# Reading an Interface: Substitutions in a Nanobody Against a Helix-Turn-Helix Protein

## The starting design and how it sits

The target is a helix-turn-helix protein, a member of a fold family best known for binding DNA. The binder is a nanobody, a single antibody domain that reaches its target through three loops: CDR1, CDR2 and CDR3. Residues in both chains are numbered sequentially, not by an antibody scheme.

Target sequence: MFKVLLNRDNLEKAMLRHNLSRKLLAKKIGITPSYLCRILNGKQAPTAAVRQTLLDYFKSYSFDDLFTIEENGDG

Starting binder sequence: EVQLVESGGGLVQPGGSLRLSCAASGRTDSIALLGWFRQAPGKGRELVASINVIVGSTYYPDSVEGRFTISRDNAKRMVYLQMNSLRAEDTAVYYCAAAKYIEDADRPDYWGQGTQVTVSS

The two are predicted to dock like this:
């Protein structure tokens, strides 16, 4: 079983390059700041809709730049 | 408060096309996501298309990818679902839906009353 997590280091670098705080990024892409905090800290996997939004917002970044695919639990 | 009104449902032959429309009214300035769900008899509602109205991103599950297209007309406050290559399994009540935040795409805040789409020869 696999899950897609946000690559925190790469997203934070992307945010610095675009002069974006967490609060500002959350507003510009239509999520809450608390949700962004949870996905940055690995506490929650971003939904497919949020992943697509991040890819479209950061057009120069690939899927593998922004996300990691990890196996759940025993699997 | 957001009101959503669907139209455009009907009977269509397999392989045919249909375009659904949804008029949004009320306090739509807080909405980040518009989408379409469907519910077949005896099944739960499933997302078939969404659009992030801030960024313009679209999302489709595999079951409709390449056949369905969501689009918007911002000036008219309309969202559309173009459905091509329709199959019997696409028969369902289709709902327009809206959410304040993209993370709520699977549980939107607002719903229309639904429009029936029937794919039958």
């Amino acid at each position: 079983m696999f899950k897609v997590l946000l690559n925190r280091d790469n997203l934070e670098k992307a945010m610095l390059r675009h002069n974006l705080s967490r609060k500002l990024l959350a507003k510009k892409i239509g999520i809450t700041p608390s949700y962004l905090c949870r996905i940055l800290n690995g506490k929650q996997a971003p939904t497919a809709a949020v992943r697509q939004t991040l890819l479209d917002y950061f057009k120069s970044y690939s899927f593998d730049d922004l996300f990691t695919i990890e196996e759940n639990g025993d699997g | 408060e957001v009101q959503l009104v669907e139209s455009g449902g009907g009977l269509v032959q397999p392989g045919g096309s249909l375009r659904l429309s949804c008029a949004a009214s009320g306090r739509t300035d807080s909405i980040a996501l518009l989408g379409w769900f469907r519910q077949a008899p005896g099944k739960g509602r499933e997302l078939v298309a969404s659009i992030n109205v801030i960024v313009g991103s679209t999302y489709y599950p595999d079951s409709v990818e390449g056949r369905f297209t969501i689009s918007r007309d911002n000036a008219k406050r309309m969202v559309y679902l173009q459905m091509n290559s329709l199959r019997a399994e696409d028969t369902a009540v289709y709902y327009c839906a809206a959410a304040k935040y993209i993370e709520d795409a699977d549980r939107p805040d607002y719903w229309g009353q639904g429009t029936q789409v029937t794919v039958s020869s």

Everything below, structures and outcomes alike, comes from computer models; no experiment has tested any of it.

In the modelled complex, the binder covers a loop of the target (Gly30, Ile31, Thr32) and nearby helical residues, including Ala48, Ala49, Gln52, Thr53 and Asp56. From CDR1, Ala32 rests on target Gly30. From CDR2, Asn52 hydrogen-bonds through its side chain to the backbone of Ile29 and to Thr53, while Val55, Ser57 and Tyr59 lie along the helical side. From CDR3, Tyr101, Ile102 and Glu103 cover the loop and reach Tyr35, Ala49 and Val50.

Each round changes one or two binder residues in the template, the best design so far. A change is carried forward only if the new variant is predicted to bind better.

## Val55Gln with Glu103Phe

In CDR2, Val55 sits against target Ile29, Thr53, Asp56 and Tyr57. In CDR3, Glu103 lies against Ile31 and Tyr35 and hydrogen-bonds to Thr32, at both its backbone and its side chain. Gln makes the first position polar; Phe makes the second aromatic and uncharged. Claim: this variant is predicted to be a better binder than the template. Agree or disagree?

Disagree; it is predicted to bind far worse, and the template stands. The model gives no trustworthy placement for either new side chain. One likely factor is that Phe cannot replace the hydrogen bonds Glu103 makes to Thr32, though the round does not separate the two substitutions.

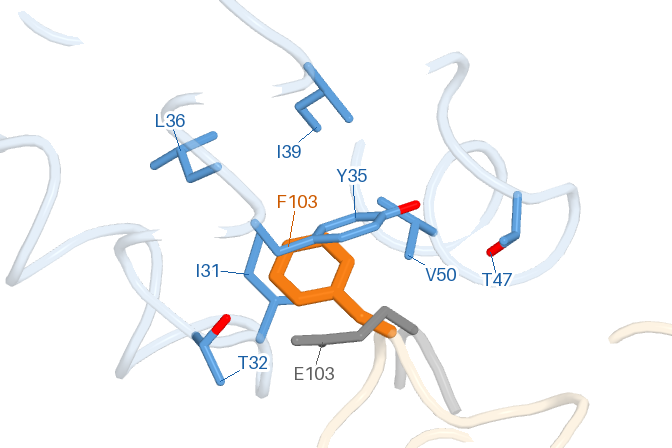
Close-up of Glu103Phe, laid onto the earlier design's pose, with the old side chain in gray, the new one in orange and target residues including Ile31, Thr32 and Tyr35 in blue. Throughout, dashed lines are the polar contacts of just the one model drawn; the text goes by what most predictions agree on, which may be fewer bonds.

## Tyr101Phe with Ile102Val

Both positions are in CDR3. Tyr101 lies on target Ile31 and Thr32. Ile102 pairs with Gly30 backbone to backbone, and its side chain touches Gly30, Ala49 and Val50. Phe drops a hydroxyl; Val is a slightly smaller aliphatic. Is predicted binding higher or lower after the pair?

Higher. Both substitutions enter the template. Phe101 and Val102 keep the same contacts as their predecessors, so the contacts do not explain the gain, nor show which change brings it. They do show that this patch accepts a slightly smaller aliphatic at 102.

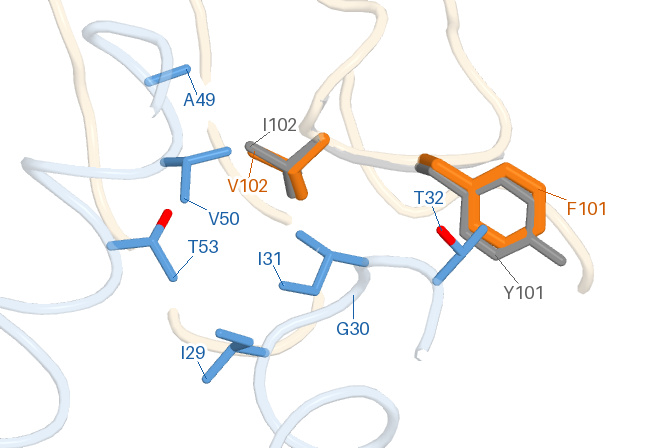
Close-up of Tyr101Phe and Ile102Val, with target residues including Gly30, Ile31, Thr32, Ala49 and Val50.

## Ala105Ser

Ala105, also in CDR3, sits at the rim of the interface and only grazes target Ala49. Ser adds one small hydroxyl. Does the model expect tighter or looser binding?

Tighter, and since this is a single substitution, the predicted gain belongs to it. Ser105 joins the template. It now lightly touches Thr47 as well as Ala49. A small polar group probably suits a spot beside the polar Thr47, although such slight contacts are thin evidence.

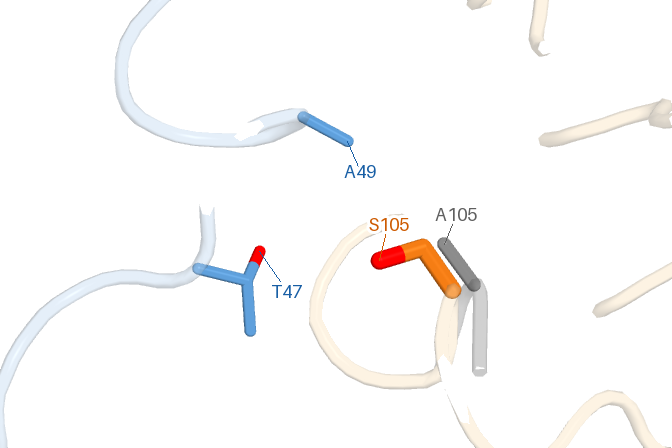
Close-up of Ala105Ser, with target residues Thr47 and Ala49.

## Ser57Phe with Glu103Asp

Ser57, in CDR2, nestles against target Gln52, Thr53 and Asp56 and hydrogen-bonds to Asp56. Glu103 still holds Thr32 and lies on Ile31 and Tyr35. Phe is far bulkier than Ser; Asp keeps the negative charge of Glu on a shorter side chain. Claim: the double variant is predicted to outbind the template. Agree or disagree?

Disagree; predicted binding is far worse, so both substitutions are dropped. Neither new side chain has a reliable modelled position. Phe cannot make the hydrogen bond that Ser57 offers Asp56, and Asp may reach less far than Glu, but the blame cannot be divided.

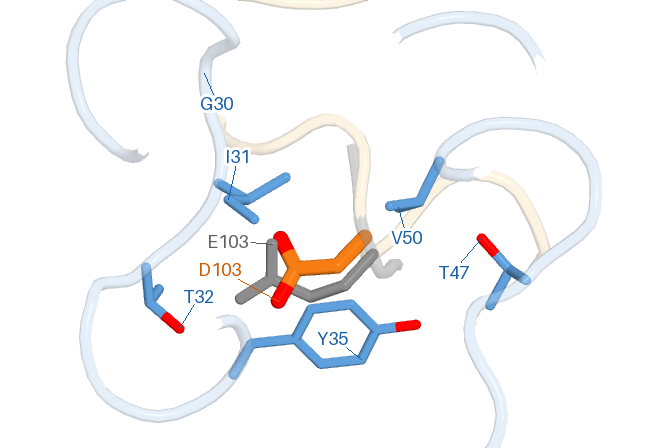
Close-up of Glu103Asp, with target residues including Ile31, Thr32 and Tyr35.

## Tyr59Val with Phe101Tyr

Tyr59, at the end of CDR2, rests on target Ala48. Phe101 covers Ile31 and Thr32. The first substitution trades a large aromatic for a compact aliphatic; the second restores the starting design's Tyr. Is the predicted binding lower or higher?

Higher, and both changes are carried forward. Val59 touches Ala48, Ala49 and Gln52, a wider footprint than Tyr had, while Tyr101 keeps the contacts of Phe101. The model also shows Val55 against Asp56. A compact aliphatic probably fits better beside the small alanines, but the restored Tyr may contribute too.

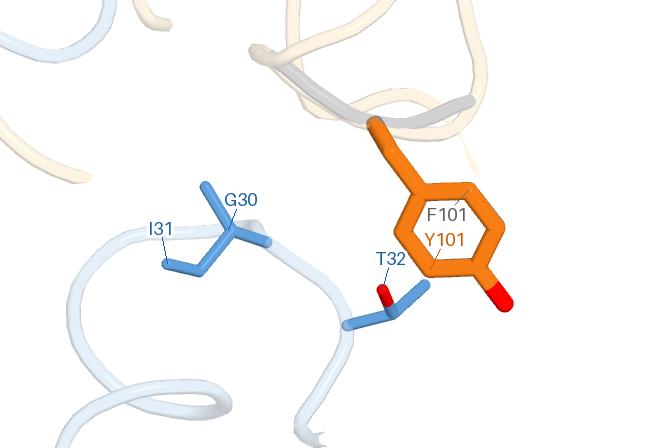
Close-up of Phe101Tyr, with target residues Gly30, Ile31 and Thr32.

## Tyr101Lys

Tyr101 lies over target Ile31 and Thr32. Lys replaces its flat aromatic ring with a flexible, positively charged chain. Tighter or looser, by prediction?

Looser, by a wide margin; Tyr101 stays. Lys101 still touches Thr32 but loses Ile31. The likely reason is that a charged chain is a poor substitute for an aromatic ring against a hydrophobic residue. Phe and Tyr both serve here.

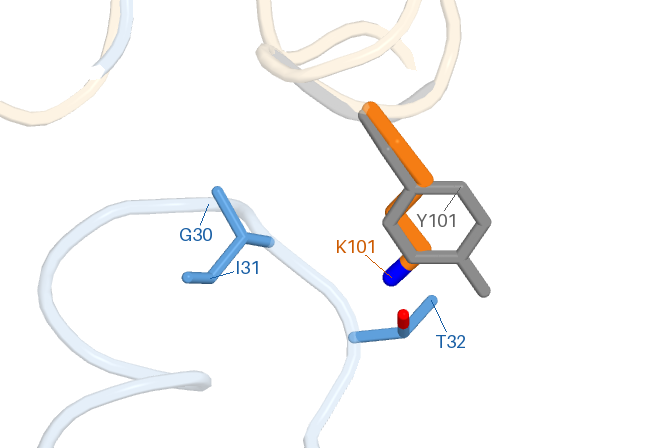
Close-up of Tyr101Lys, with target residues Gly30, Ile31 and Thr32.

## Val55Gly with Glu103Gln

In the template, Val55 sits against target Ile29, Thr53 and Asp56, and Glu103 keeps its contacts with Ile31, Thr32 and Tyr35. Gly removes the side chain at 55; Gln keeps the size of Glu but loses its charge. Claim: this pair is predicted to improve on the template. Agree or disagree?

Disagree; it is predicted to bind worse, and the template is unchanged. Gln103 reproduces every listed contact of Glu103, including the hydrogen bonds. Gly55 has no lasting contact with the target, and Ala32 loses its place on Gly30. The missing Val side chain is the more visible loss, but the cost of removing the charge remains unknown.

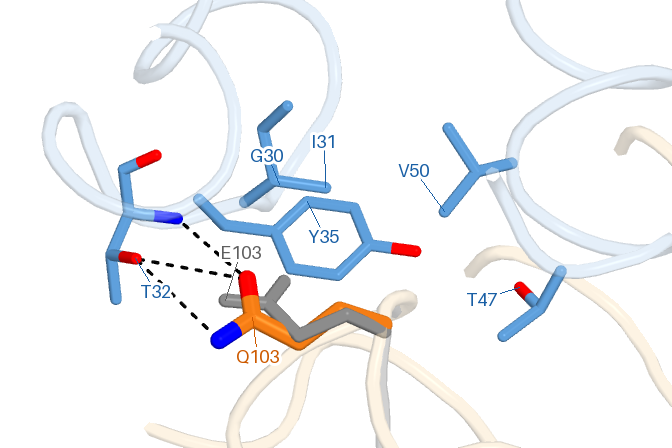
Close-up of Glu103Gln, with target residues including Ile31, Thr32 and Tyr35.

## Ile54Arg

Ile54, in CDR2, skims target Lys27, Lys28, Ile29 and Gly30 without settling on any of them. Arg is longer and positively charged. Is predicted binding higher or lower?

Neither; it is essentially the same, and Ile54 is kept. Arg54 does settle against Ile29, yet this brings no predicted gain. Placing a positive charge near two lysines may offset the added contact.

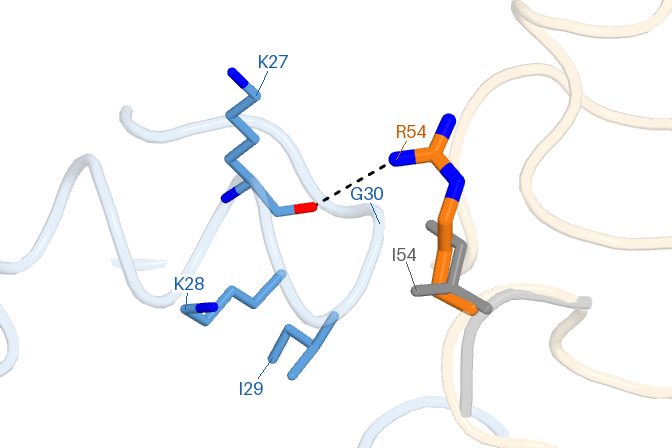
Close-up of Ile54Arg, with target residues Lys27, Lys28, Ile29 and Gly30.

## Val53Ala

Val53 belongs to CDR2 but has no lasting contact with the target. Ala simply trims it. Should the model find tighter or looser binding?

Neither, really: the prediction is about equal, and Val53 remains. Ala53 makes no lasting contact either. A side chain that does not meet the target has little direct way to affect binding.

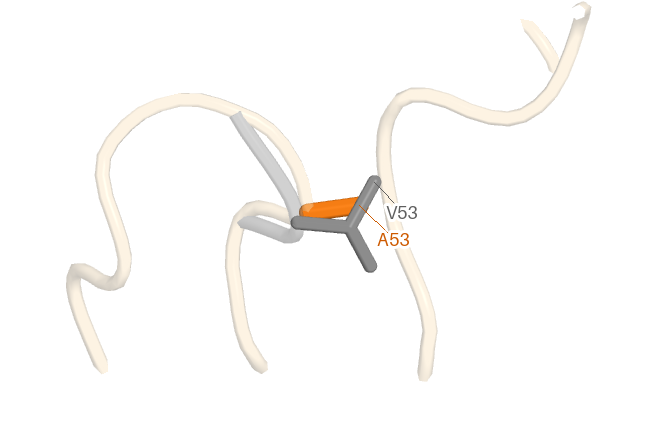
Close-up of Val53Ala, where no target residue is close enough to be drawn.

## Asn52His with Val102Trp

Asn52, in CDR2, hydrogen-bonds to target Thr53 and to the backbone of Ile29. Val102 pairs with the Gly30 backbone and touches Gly30, Ala49 and Val50. His is a bulkier polar residue than Asn, and Trp is much larger than Val. Claim: the variant is predicted to bind better than the template. Agree or disagree?

Disagree; it is predicted to be far worse, so neither substitution is kept. No dependable pose emerges for either residue. Trp is probably too large for a place where Ile and Val both fit, but the effect of His cannot be judged separately.

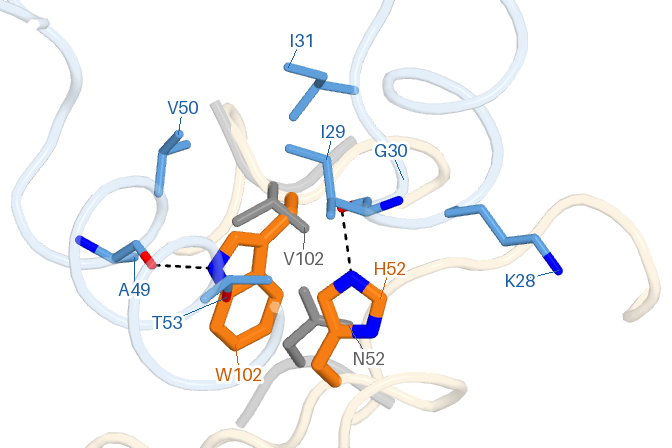
Close-up of Asn52His and Val102Trp, with target residues including Ile29, Gly30, Ala49, Val50 and Thr53.

## Glu103Lys with Ser105Pro

Glu103 hydrogen-bonds to target Thr32 and lies on Ile31 and Tyr35; Ser105 grazes Thr47 and Ala49. Lys reverses the charge at 103, and Pro puts a rigid ring at 105. Does predicted binding rise or fall?

It falls far below the template, which stays as it is. The model cannot place either side chain with confidence. Reversing the charge at 103 is a plausible cause, with Arg38 of the target nearby, but Pro could also disturb the loop.

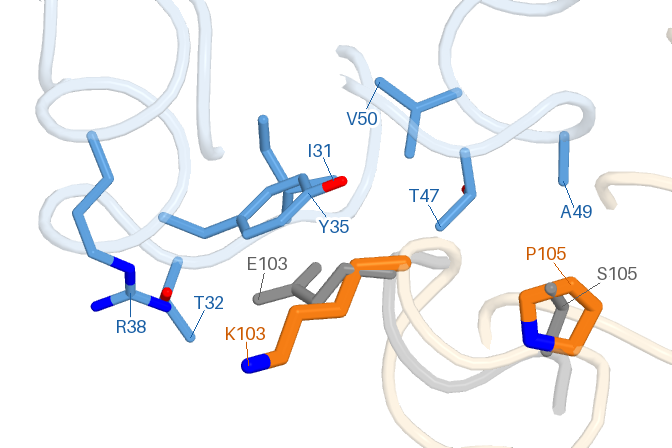
Close-up of Glu103Lys and Ser105Pro, with target residues including Ile31, Thr32, Tyr35, Arg38 and Thr47.

## Val55Ile with Thr58Val

Val55 sits against target Ile29, Thr53 and Asp56, while Thr58, also in CDR2, just brushes Gln52. Ile adds a little aliphatic bulk; Val swaps a hydroxyl for a methyl. Tighter or looser, as modelled?

Neither, really; the two designs are predicted to be about equal, and the template keeps Val55 and Thr58. Ile55 touches Thr53 and Tyr57 but gives up Ile29 and Asp56, and Val58 still only brushes Gln52. Contacts gained and lost probably balance.

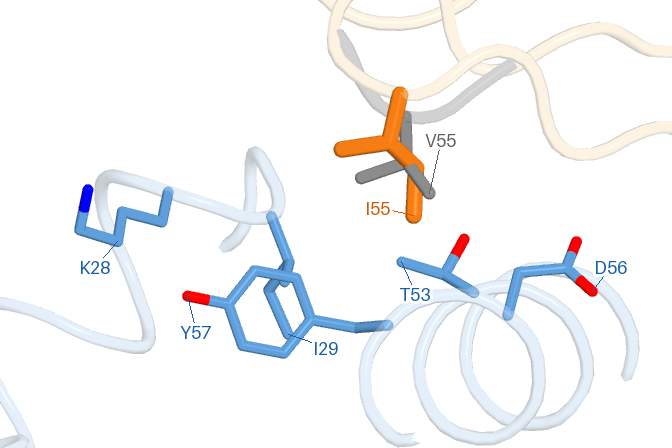
Close-up of Val55Ile, with target residues including Ile29, Thr53, Asp56 and Tyr57.

## Ile54Val with Ser57Phe

Ile54 skims target Lys27 through Gly30. Ser57 lies on Gln52 and Thr53 and hydrogen-bonds to Asp56. Val slightly shortens the first; Phe again brings a large ring to the second. Claim: this combination is predicted to beat the template. Agree or disagree?

Disagree; it is predicted to bind far worse, and both substitutions are discarded. Neither side chain has a trusted position. The bulk of Phe at 57 is the likelier problem, since Ile54 makes only faint contacts, but this remains an inference from a paired change.

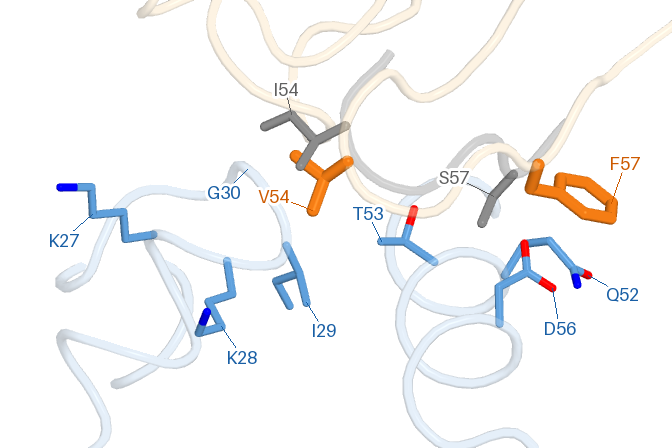
Close-up of Ile54Val and Ser57Phe, with target residues including Ile29, Gln52, Thr53 and Asp56.

## Ser57Lys

Ser57 keeps its hydrogen bond to target Asp56 and its contacts with Gln52 and Thr53. Lys is long and positive, which looks attractive beside an acidic residue. Is predicted binding higher or lower?

Lower, and by a large amount; Ser57 stays. Lys57 touches Gln52 and Asp56, but the hydrogen bond is gone. Nearby, Asn52 loses its bond to the Ile29 backbone, Val55 leaves Ile29, and Val59 leaves Ala48, though Ile54 gains Ile29. The longer side chain probably costs the neighbors more than its charge returns.

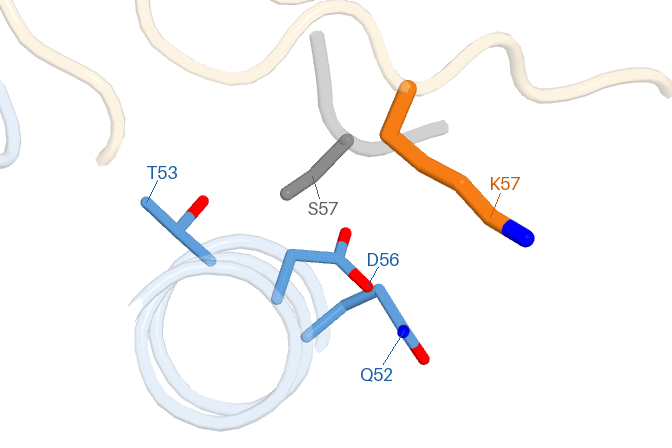
Close-up of Ser57Lys, with target residues Gln52, Thr53 and Asp56.

## Ser57Leu

The same Ser57, with the same contacts to target Gln52, Thr53 and Asp56, now becomes Leu, which is larger and purely hydrophobic. Does the model predict tighter or looser binding?

Looser, again by a wide margin, so Ser57 remains. Leu57 has no reliable modelled pose. It cannot hydrogen-bond to Asp56 through its side chain, which is a likely part of the loss.

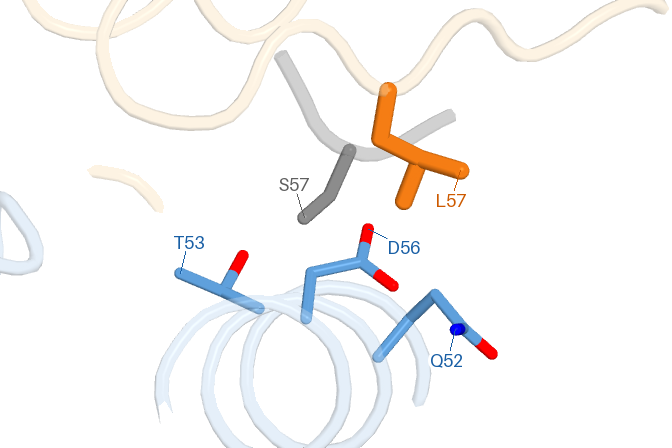
Close-up of Ser57Leu, with target residues Gln52, Thr53 and Asp56.

## Ser57Asp with Val59Ile

Ser57 hydrogen-bonds to target Asp56 and lies on Gln52 and Thr53; Val59 covers Ala48, Ala49 and Gln52. Asp is small but negatively charged, and Ile is slightly larger than Val. Claim: the variant is predicted to be the better binder. Agree or disagree?

Disagree; it is predicted to be far worse, and the template is kept. Asp57 gains hydrogen bonds to Thr53, at its side chain and backbone, and Ile59 keeps all of Val59's contacts. However, Asp57 also sits close to Asp56, and repulsion between the two negative charges is the likely cost.

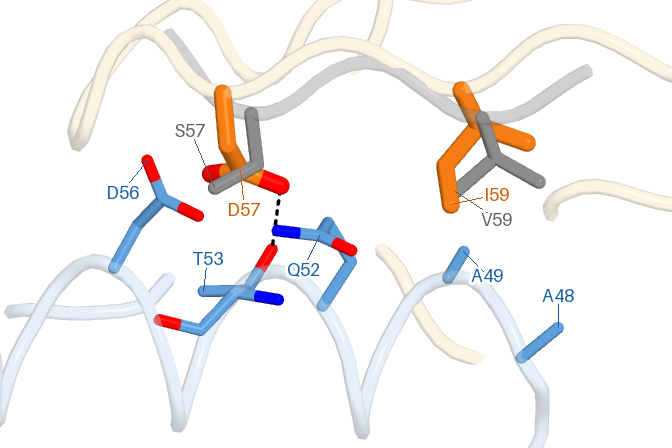
Close-up of Ser57Asp and Val59Ile, with target residues including Ala48, Ala49, Gln52, Thr53 and Asp56.

## The best design

The overall best is the template after the Tyr59Val and Phe101Tyr round. It differs from the start by Tyr59Val, Ile102Val and Ala105Ser, with Tyr101 back in place, and is predicted to bind far better than the starting design.

Final binder sequence: EVQLVESGGGLVQPGGSLRLSCAASGRTDSIALLGWFRQAPGKGRELVASINVIVGSTVYPDSVEGRFTISRDNAKRMVYLQMNSLRAEDTAVYYCAAAKYVEDSDRPDYWGQGTQVTVSS

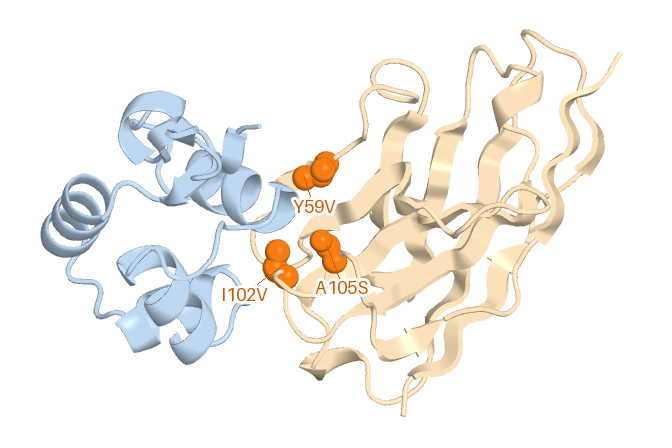
The whole final complex, with the target in pale blue, the binder in pale orange and the side chains that differ from the start as orange spheres.

## What this target wants from a binder

The predictions favor a compact, closely matched surface. At 57, they favor a small, uncharged polar residue that can hydrogen-bond to target Asp56: Lys and Leu each fail alone, and Phe and Asp fail in pairs. At 101, they favor an aromatic ring over Ile31 and Thr32; Phe and Tyr both work, while Lys does not.

At 102, a mid-sized aliphatic suits Gly30, Ala49 and Val50, and Trp is best avoided, though it was tried only alongside Asn52His. At 59, Val appears to suit the alanine patch better than Tyr, with some doubt because Tyr101 returned in the same round. At 55, Val or Ile seems suitable, while Gly and Gln appear only in losing pairs.

Glu103 is worth keeping for its bonds to Thr32. Every replacement loses, but always beside another substitution, and Gln keeps the contacts. Asn52 also earns caution for its hydrogen bonds. At 105, a small Ser helps on its own. Positions 53 and 54 look more tolerant: Val53Ala and Ile54Arg change little, so they offer little to gain. Above all, the predictions warn against bulk or charge at 57, even when a charge seems to match its neighbor.